# Fitting a nanobody to a Streptomyces carrier domain

A tryptophan, with its broad, flat ring, is the most distinctive residue at this site on a carrier domain-containing protein from Streptomyces. Around it lie helices and a loop bearing small nonpolar side chains, a tyrosine and several acidic groups. The binder is a 122-residue nanobody. All structures and binding effects described here come from a prediction model, with none measured in the laboratory.

Target sequence: MDTPQAAHDRDIAWRIGRQVRSLLAVPDALTDDELAWADLFDHGLTSKEALVLVAWLKDEFGVNVQPRVVWGDPYVAALTELVASGGNGR

Starting nanobody: QVQLQESGGGLVQAGGSLRLSCAAAGRPVSEINVGWFRQAPGKEREFVGTMLPVTAITYYADSVKGRFIISRDNAKNTVYLQMNSLKPEDTAVYYCAAQPLRGLRLRSFDYWGQGTQVTVSS

Here is the predicted structure of the unmutated complex.
């Protein structure tokens, strides 16, 4: 909100959150902030859904993420960090 | 290699505030995931909060949400933990820790400071 980069990063988080809500069993009462840090294994993330997320991240953001990275860090906030870095740590 | 040094601990009355510093060397704090942990006597070490290096998105344990604020000064290569509305239950040794590479791992930190004591008197 303060900067174009912060607004861009918040948009990334929101888009990933939407995809996660459509893919997994996320309660409607869980806010976007709560979802960002929720352990996605608690909401039905499996290897199948991790593969779906990886494919979607490539299609949506152009980033290549290995499925084991999603498995190791199953959080919308972590995925946002990876996308915002462009996979290069920018 | 990352080296971490906590400072700013001390004795404070309940309801008071204290700011801890985590000075980092070896890597910029904008490139590492720095987290805060604490360990009270007779208890296991517990996660307090973290700030992601790229987005600066913060995450806090439920026990400290709304009272503790993580911030960062890239020029000083330092991460801060502002602790407000302190309670006797917050008494612990506080550690900063770093995870310097390859994504976020909230529970798998590789480098640790030596700790700073925080004592909250009632």
């Amino acid at each position: 909100m303060d900067t174009p980069q912060a607004a861009h990063d918040r948009d990334i988080a929101w888009r990933i959150g939407r995809q996660v809500r459509s893919l997994l069993a996320v309660p409607d009462a869980l806010t976007d902030d709560e979802l960002a840090w929720a352990d996605l294994f608690d909401h039905g993330l499996t290897s199948k859904e991790a593969l779906v997320l990886v494919a979607w991240l490539k299609d949506e953001f152009g980033v290549n993420v290995q499925p084991r990275v999603v498995w190791g860090d199953p959080y919308v906030a972590a995925l946002t960090e990876l996308v915002a870095s462009g996979g290069n740590g920018r | 290699q990352v080296q971490l040094q906590e400072s700013g601990g001390g004795l404070v009355q309940a309801g008071g505030s204290l700011r801890l510093s985590c000075a980092a060397a070896g890597r910029p704090v904008s490139e590492i995931n720095v987290g805060w942990f604490r360990q009270a006597p007779g208890k296991e070490r517990e996660f307090v909060g973290t700030m992601l290096p790229v987005t600066a998105i913060t995450y806090y344990a439920d026990s400290v949400k709304g009272r503790f604020i993580i911030s960062r000064d890239n020029a000083k290569n330092t991460v801060y933990l502002q602790m407000n509305s302190l309670k006797p239950e917050d008494t612990a040794v506080y550690y900063c820790a770093a995870q310097p590479l390859r994504g976020l791992r909230l529970r798998s930190f590789d480098y640790w400071g030596q700790g700073t004591q925080v004592t909250v008197s009632s």

Numbering runs sequentially along each chain, without an antibody scheme. At the start, the binder's CDR2 loop lies against target W37 and the helix carrying E81, while its CDR3 loop reaches target D73 and Y75. Each variant is built from the best design so far, called the reference, and compared with it.

## The tryptophan and the neighboring loop

Here's my read on the binder edit Y59W: probably no real difference in predicted affinity. Tyrosine rests against target W37, and the larger tryptophan does the same in a shifted pose. The extra ring surface finds no new partner, and the starting design remains the reference.

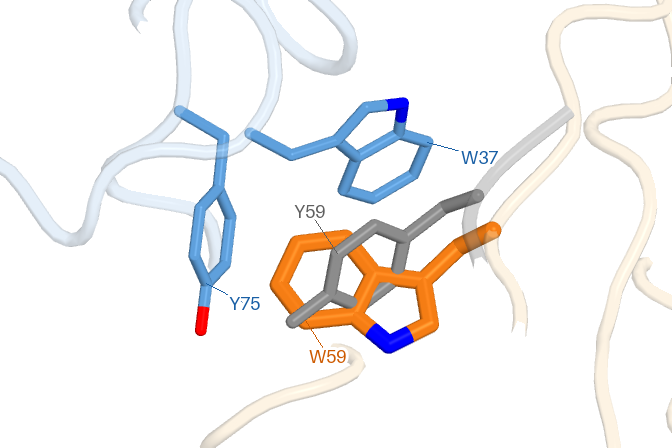
Y59W near target W37 and Y75, with the old side chain in gray, the new one in orange and target residues in blue. The close-ups each come from a single predicted structure, whose polar contacts are dashed; the text goes by what most predictions agree on, which may be fewer bonds.

Relative to the reference, L104F seems to favor complex formation in the model. Leucine touches target A78 and makes a backbone hydrogen bond to D73, whereas phenylalanine only grazes D73. The new contacts appear elsewhere: binder I57 reaches target R10, and binder R107 lies against target W37 and hydrogen-bonds to its backbone. The benefit may therefore be indirect, through how the loops settle. F104 is carried forward.

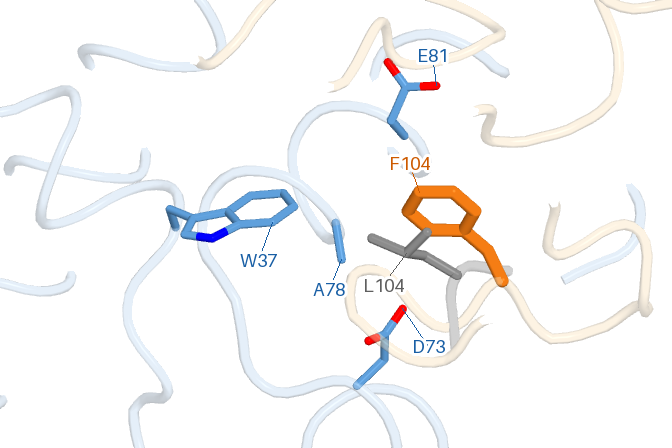
L104F with target W37, D73, A78 and E81.

When Y59W is introduced into this new reference, the predicted complex is much weaker. Binder Y59 now touches target A36 and A77 as well as W37, and tryptophan keeps only W37. The pose shifts, and binder F47 and T50 lose W37 too. The bigger ring is plausibly harder to accommodate once tyrosine is more closely surrounded, so Y59 stays.

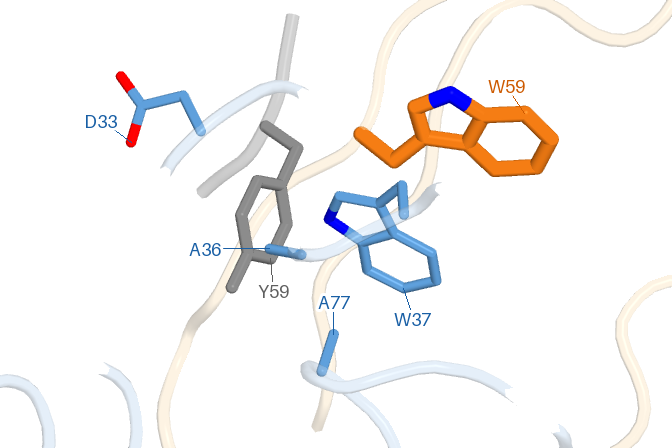
Y59W with target D33, A36, W37 and A77.

## CDR2 along the target helix

My read on V54Y is a probable loss in predicted affinity. Valine sits against target E81, A84 and S85, with its backbone hydrogen-bonded to E81. Tyrosine keeps that bond, adds one to the backbone of A84 and reaches R90, while a salt bridge forms between binder K65 and target D33. However, it no longer nestles against E81, and binder I57 loses target R10. The added polar contacts apparently do not make up for the altered fit, and the edit is dropped.

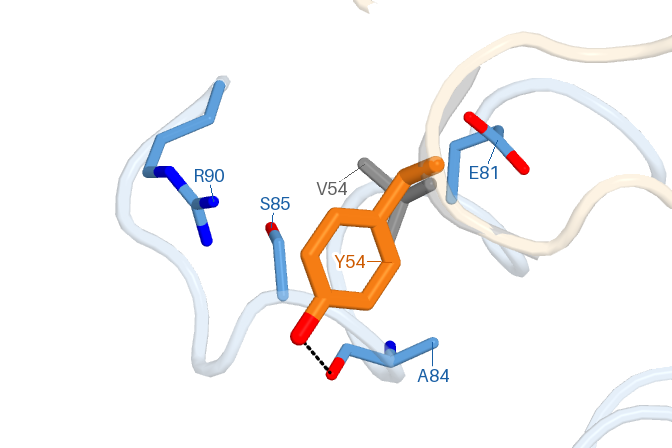
V54Y with target E81, A84, S85 and R90.

Compared with the reference, L52Q is predicted to strongly disfavor complex formation. Leucine covers target A77 and E81, offering a nonpolar surface suited to an alanine methyl and the carbon stem of a glutamate. The model cannot place the variant reliably, so it has no contacts to read. Burying a polar amide here may be costly, and L52 stays.

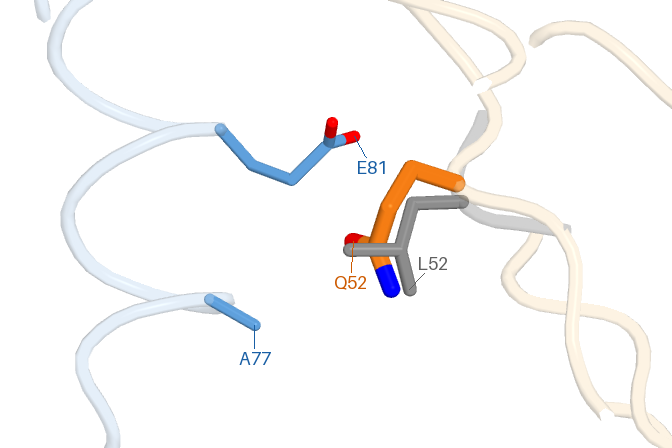
L52Q laid onto the earlier design's pose, beside target A77 and E81.

## Across CDR2 and CDR3

With I57T, R105Y and L106G introduced together, the modelled complex is far weaker. In the reference, binder I57 touches target D9 and R10, R105 skims target G72 and D73, and L106 lies against target W37, Y75 and A77. No dependable pose emerges for the variant. Glycine removes a hydrophobic side chain and loosens the backbone, which makes it a suspect, but the edits cannot be judged separately. None is kept.

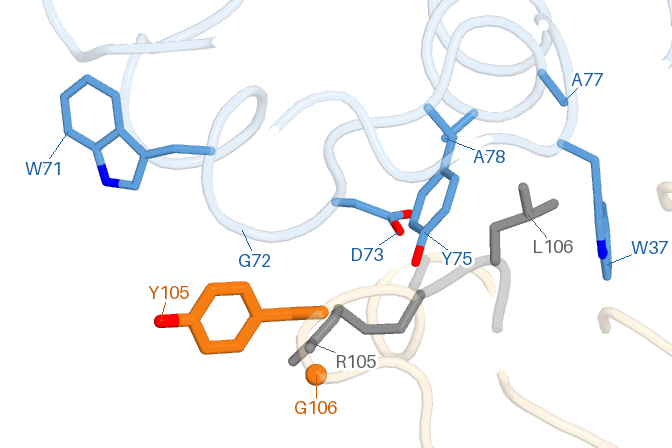
L106G and R105Y laid onto the earlier design's pose, near target W37, G72, D73, Y75 and A77.

For V54S, my read is probably a large loss in predicted affinity. Serine replaces the nonpolar branch that meets target E81, A84 and S85 with a small hydroxyl-bearing group, and the binder's placement becomes uncertain. A hydroxyl may be a poor match for this spot, though no reliable structure shows why. V54 remains.

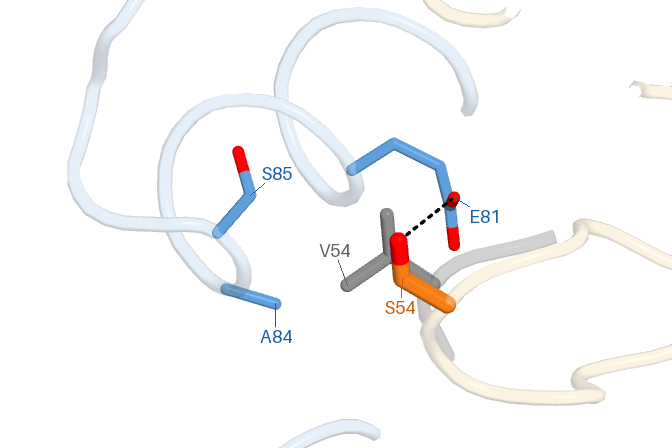
V54S with target E81, A84 and S85.

Against the reference, L106I seems to favor the modelled complex. Isoleucine preserves leucine's contacts with target W37, Y75 and A77 and its backbone hydrogen bond to D73, and it also presses against D73 and A78. The two side chains are isomers, so this looks like a matter of shape: branching nearer the backbone may fill the space better. I106 joins the reference.

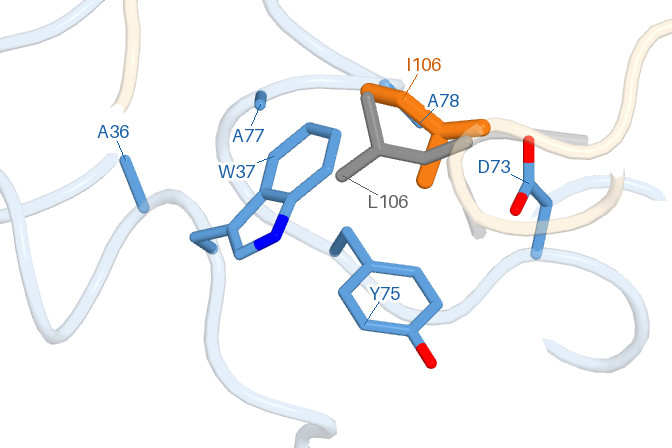
L106I among target W37, D73, Y75, A77 and A78.

When T55M, I106G and R107I are combined, the predicted complex is much weaker. The edits remove the binder T55 hydroxyl that hydrogen-bonds to target E81, the side chain of I106, and the arginine that lies along target W37 and Y75. The variant has no trustworthy pose, and any of these losses could be responsible. The reference is unchanged.

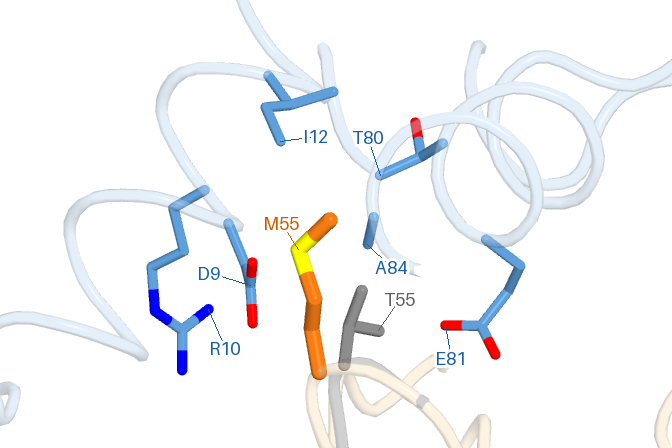
T55M laid onto the earlier design's pose, near target D9, T80, E81 and A84.

## Between the helix and the tryptophan

Here's my read on V54A: probably a large drop in predicted affinity. Alanine retains the backbone hydrogen bond to target E81 but gives up valine's packing against E81, A84 and S85. Binder P53 picks up E81, while Y59 and I106 both lose target A77. In this arrangement, a lone methyl seems too short to reach the helix, and the edit is set aside.

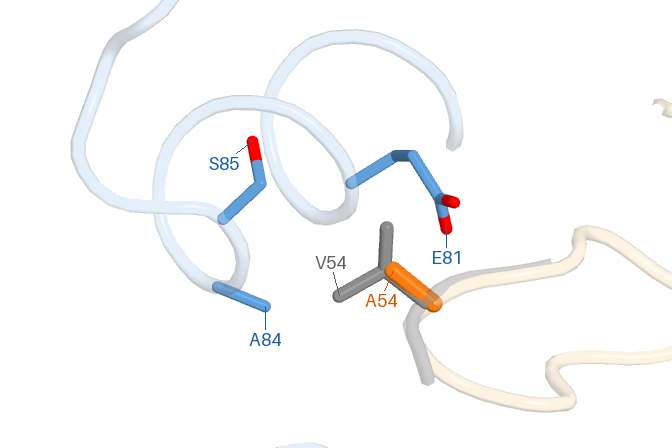
V54A with target E81, A84 and S85.

Relative to the reference, the combination of V54A, Y59K and R107M is predicted to favor complex formation. The pose shifts, and alanine now reaches target S85. K59 and M107 both lie against target W37, whose ring suits their flexible carbon chains, although the old side chains' other contacts are lost. Binder T55 gains target T80, I57 gains W37, and a repulsive approach between binder D62 and target E34 disappears.

The same alanine fared badly alone, so its effect appears to depend on its companions. No single edit can take the credit, and all three are carried forward.

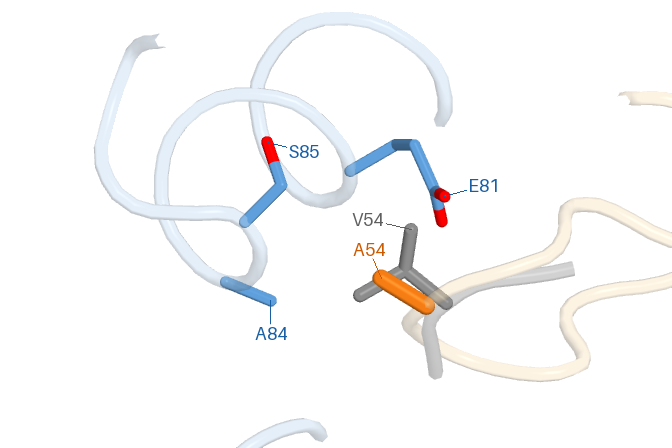
V54A, one of this variant's edits, with target E81, A84 and S85.

When I57Y is introduced, the computed complex is weaker. Isoleucine bridges target W37, A77 and T80. Tyrosine keeps A77 and T80, reaches A13 and hydrogen-bonds to the backbone of D9, but it leaves W37, as does binder M107. Contact with the tryptophan seems to be worth more than the new hydrogen bond, and I57 stays.

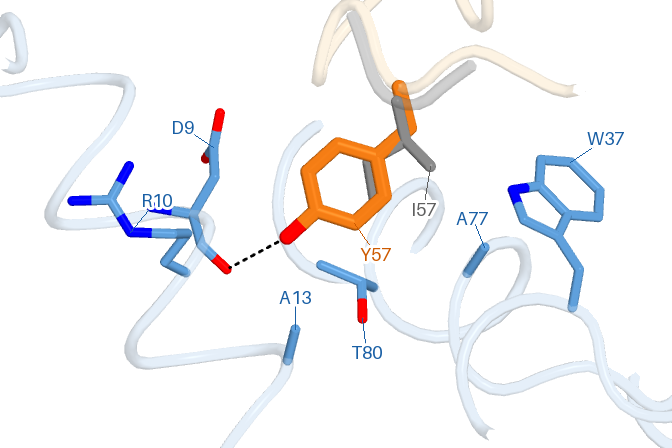
I57Y with target D9, A13, W37, A77 and T80.

My read on L52F, I57Y and R102Q together is probably a large loss in predicted affinity. Binder L52 and I57 both sit against target W37 and A77, while R102 only brushes target N88 and G89. The model settles on no convincing pose. Two aromatic rings may crowd a patch that aliphatic side chains already cover, but the cause is not isolated. These edits are discarded.

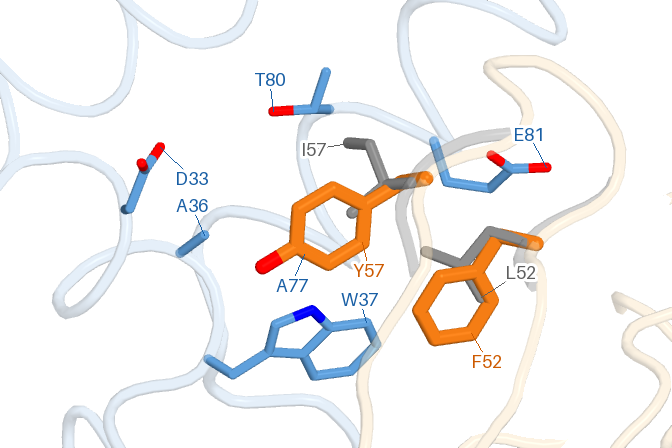
I57Y and L52F laid onto the earlier design's pose, near target W37, A77, T80 and E81.

## CDR3 beside G72 and D73

Next to the reference, R105P seems to favor complex formation in the prediction. Proline keeps arginine's contact with target G72. It has no backbone NH to donate, and this position's hydrogen bond to target D73 disappears, but binder M107 now makes one through its own backbone. Binder F104 gains target R68, and I106 trades packing on D73 for E81. Proline restricts backbone motion and may hold CDR3 in a useful shape. P105 enters the reference.

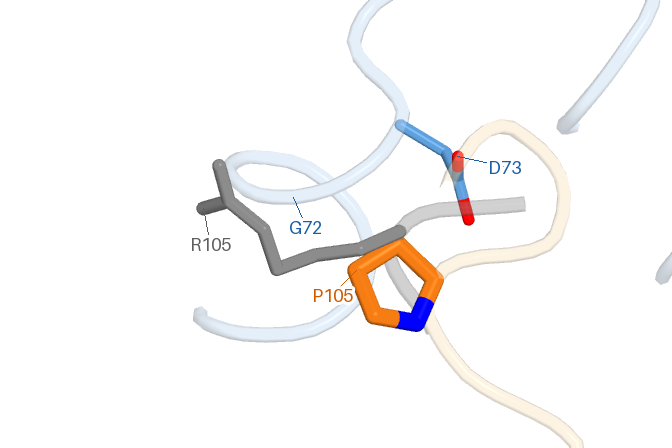
R105P with target G72 and D73.

## CDR2 at E81 and W37

When A54V restores the original residue, the predicted complex is weaker. Alanine by now touches target A84 and S85 as well as hydrogen-bonding to E81 through its backbone. Valine keeps all of this and adds packing against E81, so the contacts do not explain the loss. The preferred size here evidently depends on the rest of the binder, and A54 stays.

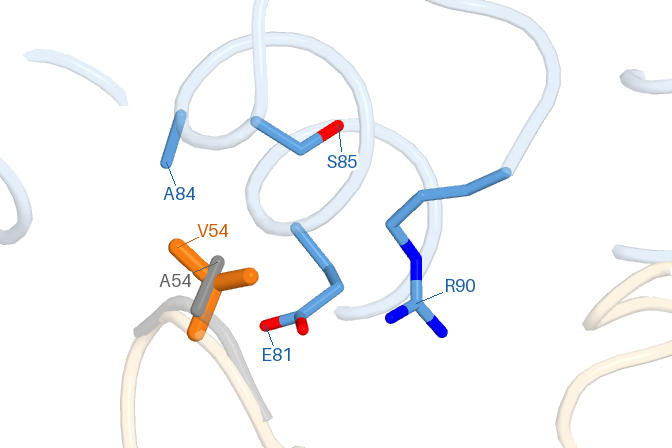
A54V with target E81, A84, S85 and R90.

Here's my read on T55I: probably a large loss in predicted affinity. Both side chains are branched and touch target D9, T80 and E81, and the backbone hydrogen bond to E81 survives. Isoleucine, however, has no hydroxyl to bond with the glutamate. Binder A54 also loses target A84, and I57 loses A77 and T80. The hydroxyl likely helps seat this stretch of CDR2, so T55 is retained.

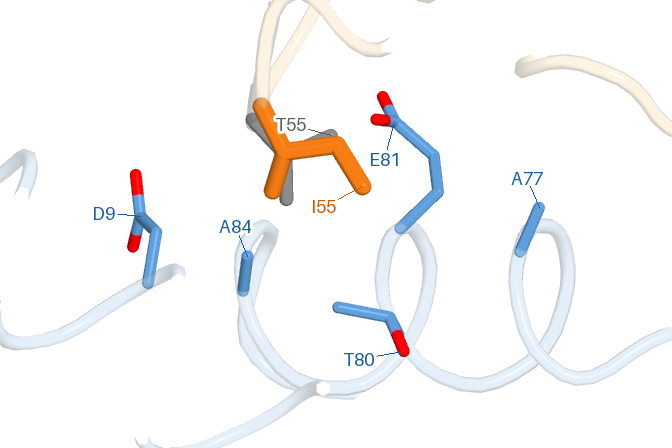
T55I with target D9, A77, T80, E81 and A84.

Relative to the reference, the reversion K59Y is predicted to strongly disfavor complex formation. Both residues touch target W37, and the visible changes are in CDR3: binder F104 moves from target R68 to D73 and L82, P105 loses G72, and I106 swaps E81 for W37. Lysine's positive charge may suit the tryptophan ring and the acidic surroundings, though the contacts do not establish this. K59 stays.

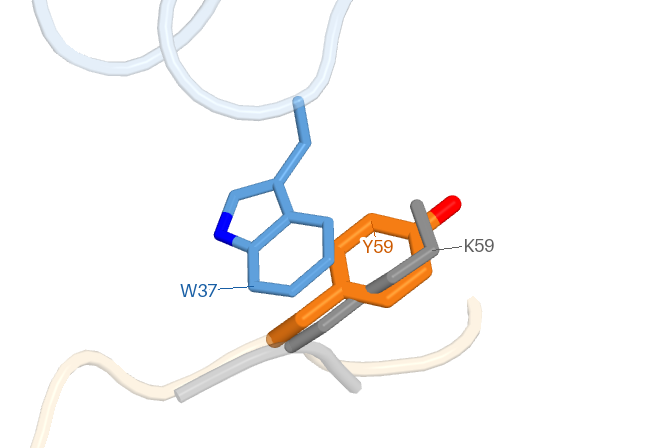
K59Y beside target W37.

With A54Y, T55R and P105H introduced, the modelled complex is far weaker. Arginine forms a salt bridge with target D9 and a hydrogen bond to the backbone of A84, and histidine bonds to target D39. Yet the pose shifts, the side-chain hydrogen bond to target E81 is gone, tyrosine misses A84 and S85, and binder T58 loses its backbone bond to target W37. The new polar contacts seem not to repay the disruption, and the reference stands.

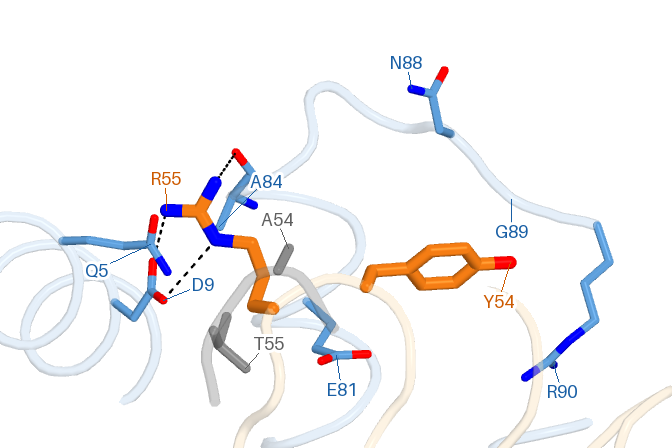
T55R and A54Y with target Q5, D9, E81, A84 and R90.

## What this target wants from a binder

The best design overall carries V54A, Y59K, L104F, R105P, L106I and R107M. It is predicted to bind far better than the starting nanobody, with a confidently modelled interface.

Final nanobody: QVQLQESGGGLVQAGGSLRLSCAAAGRPVSEINVGWFRQAPGKEREFVGTMLPATAITKYADSVKGRFIISRDNAKNTVYLQMNSLKPEDTAVYYCAAQPLRGFPIMSFDYWGQGTQVTVSS

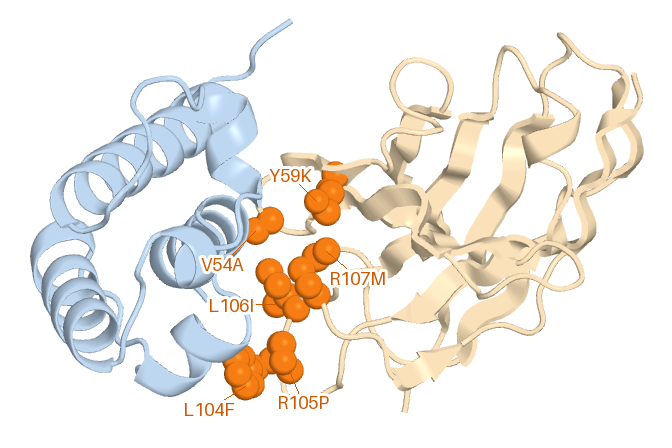
The whole final complex, with the target in pale blue, the binder in pale orange and side chains that differ from the start as orange spheres.

The predictions favor surrounding target W37 with aliphatic or flexible side chains, here binder L52, I57, K59 and M107, with the backbone of T58 hydrogen-bonded to it. At target E81, they favor the hydroxyl of binder T55, supported by backbone bonds from positions 54 and 55. Position 54 suits a small nonpolar residue: valine in the earlier setting, alanine in the final one.

In CDR3, the predictions favor phenylalanine at 104 against target R68 and V69, proline at 105 against G72, and isoleucine at 106 against A78 and E81. The backbones of binder I106 and M107 hold target D73.

They disfavor glutamine at binder position 52, serine at 54, tyrosine at 54 or 57, loss of the hydroxyl at 55 and, in the final setting, tyrosine at 59. Glycine at 106 is suspect, although it appears only alongside other edits. Above all, avoid buying a new hydrogen bond or salt bridge at the cost of the fit around target W37 and E81.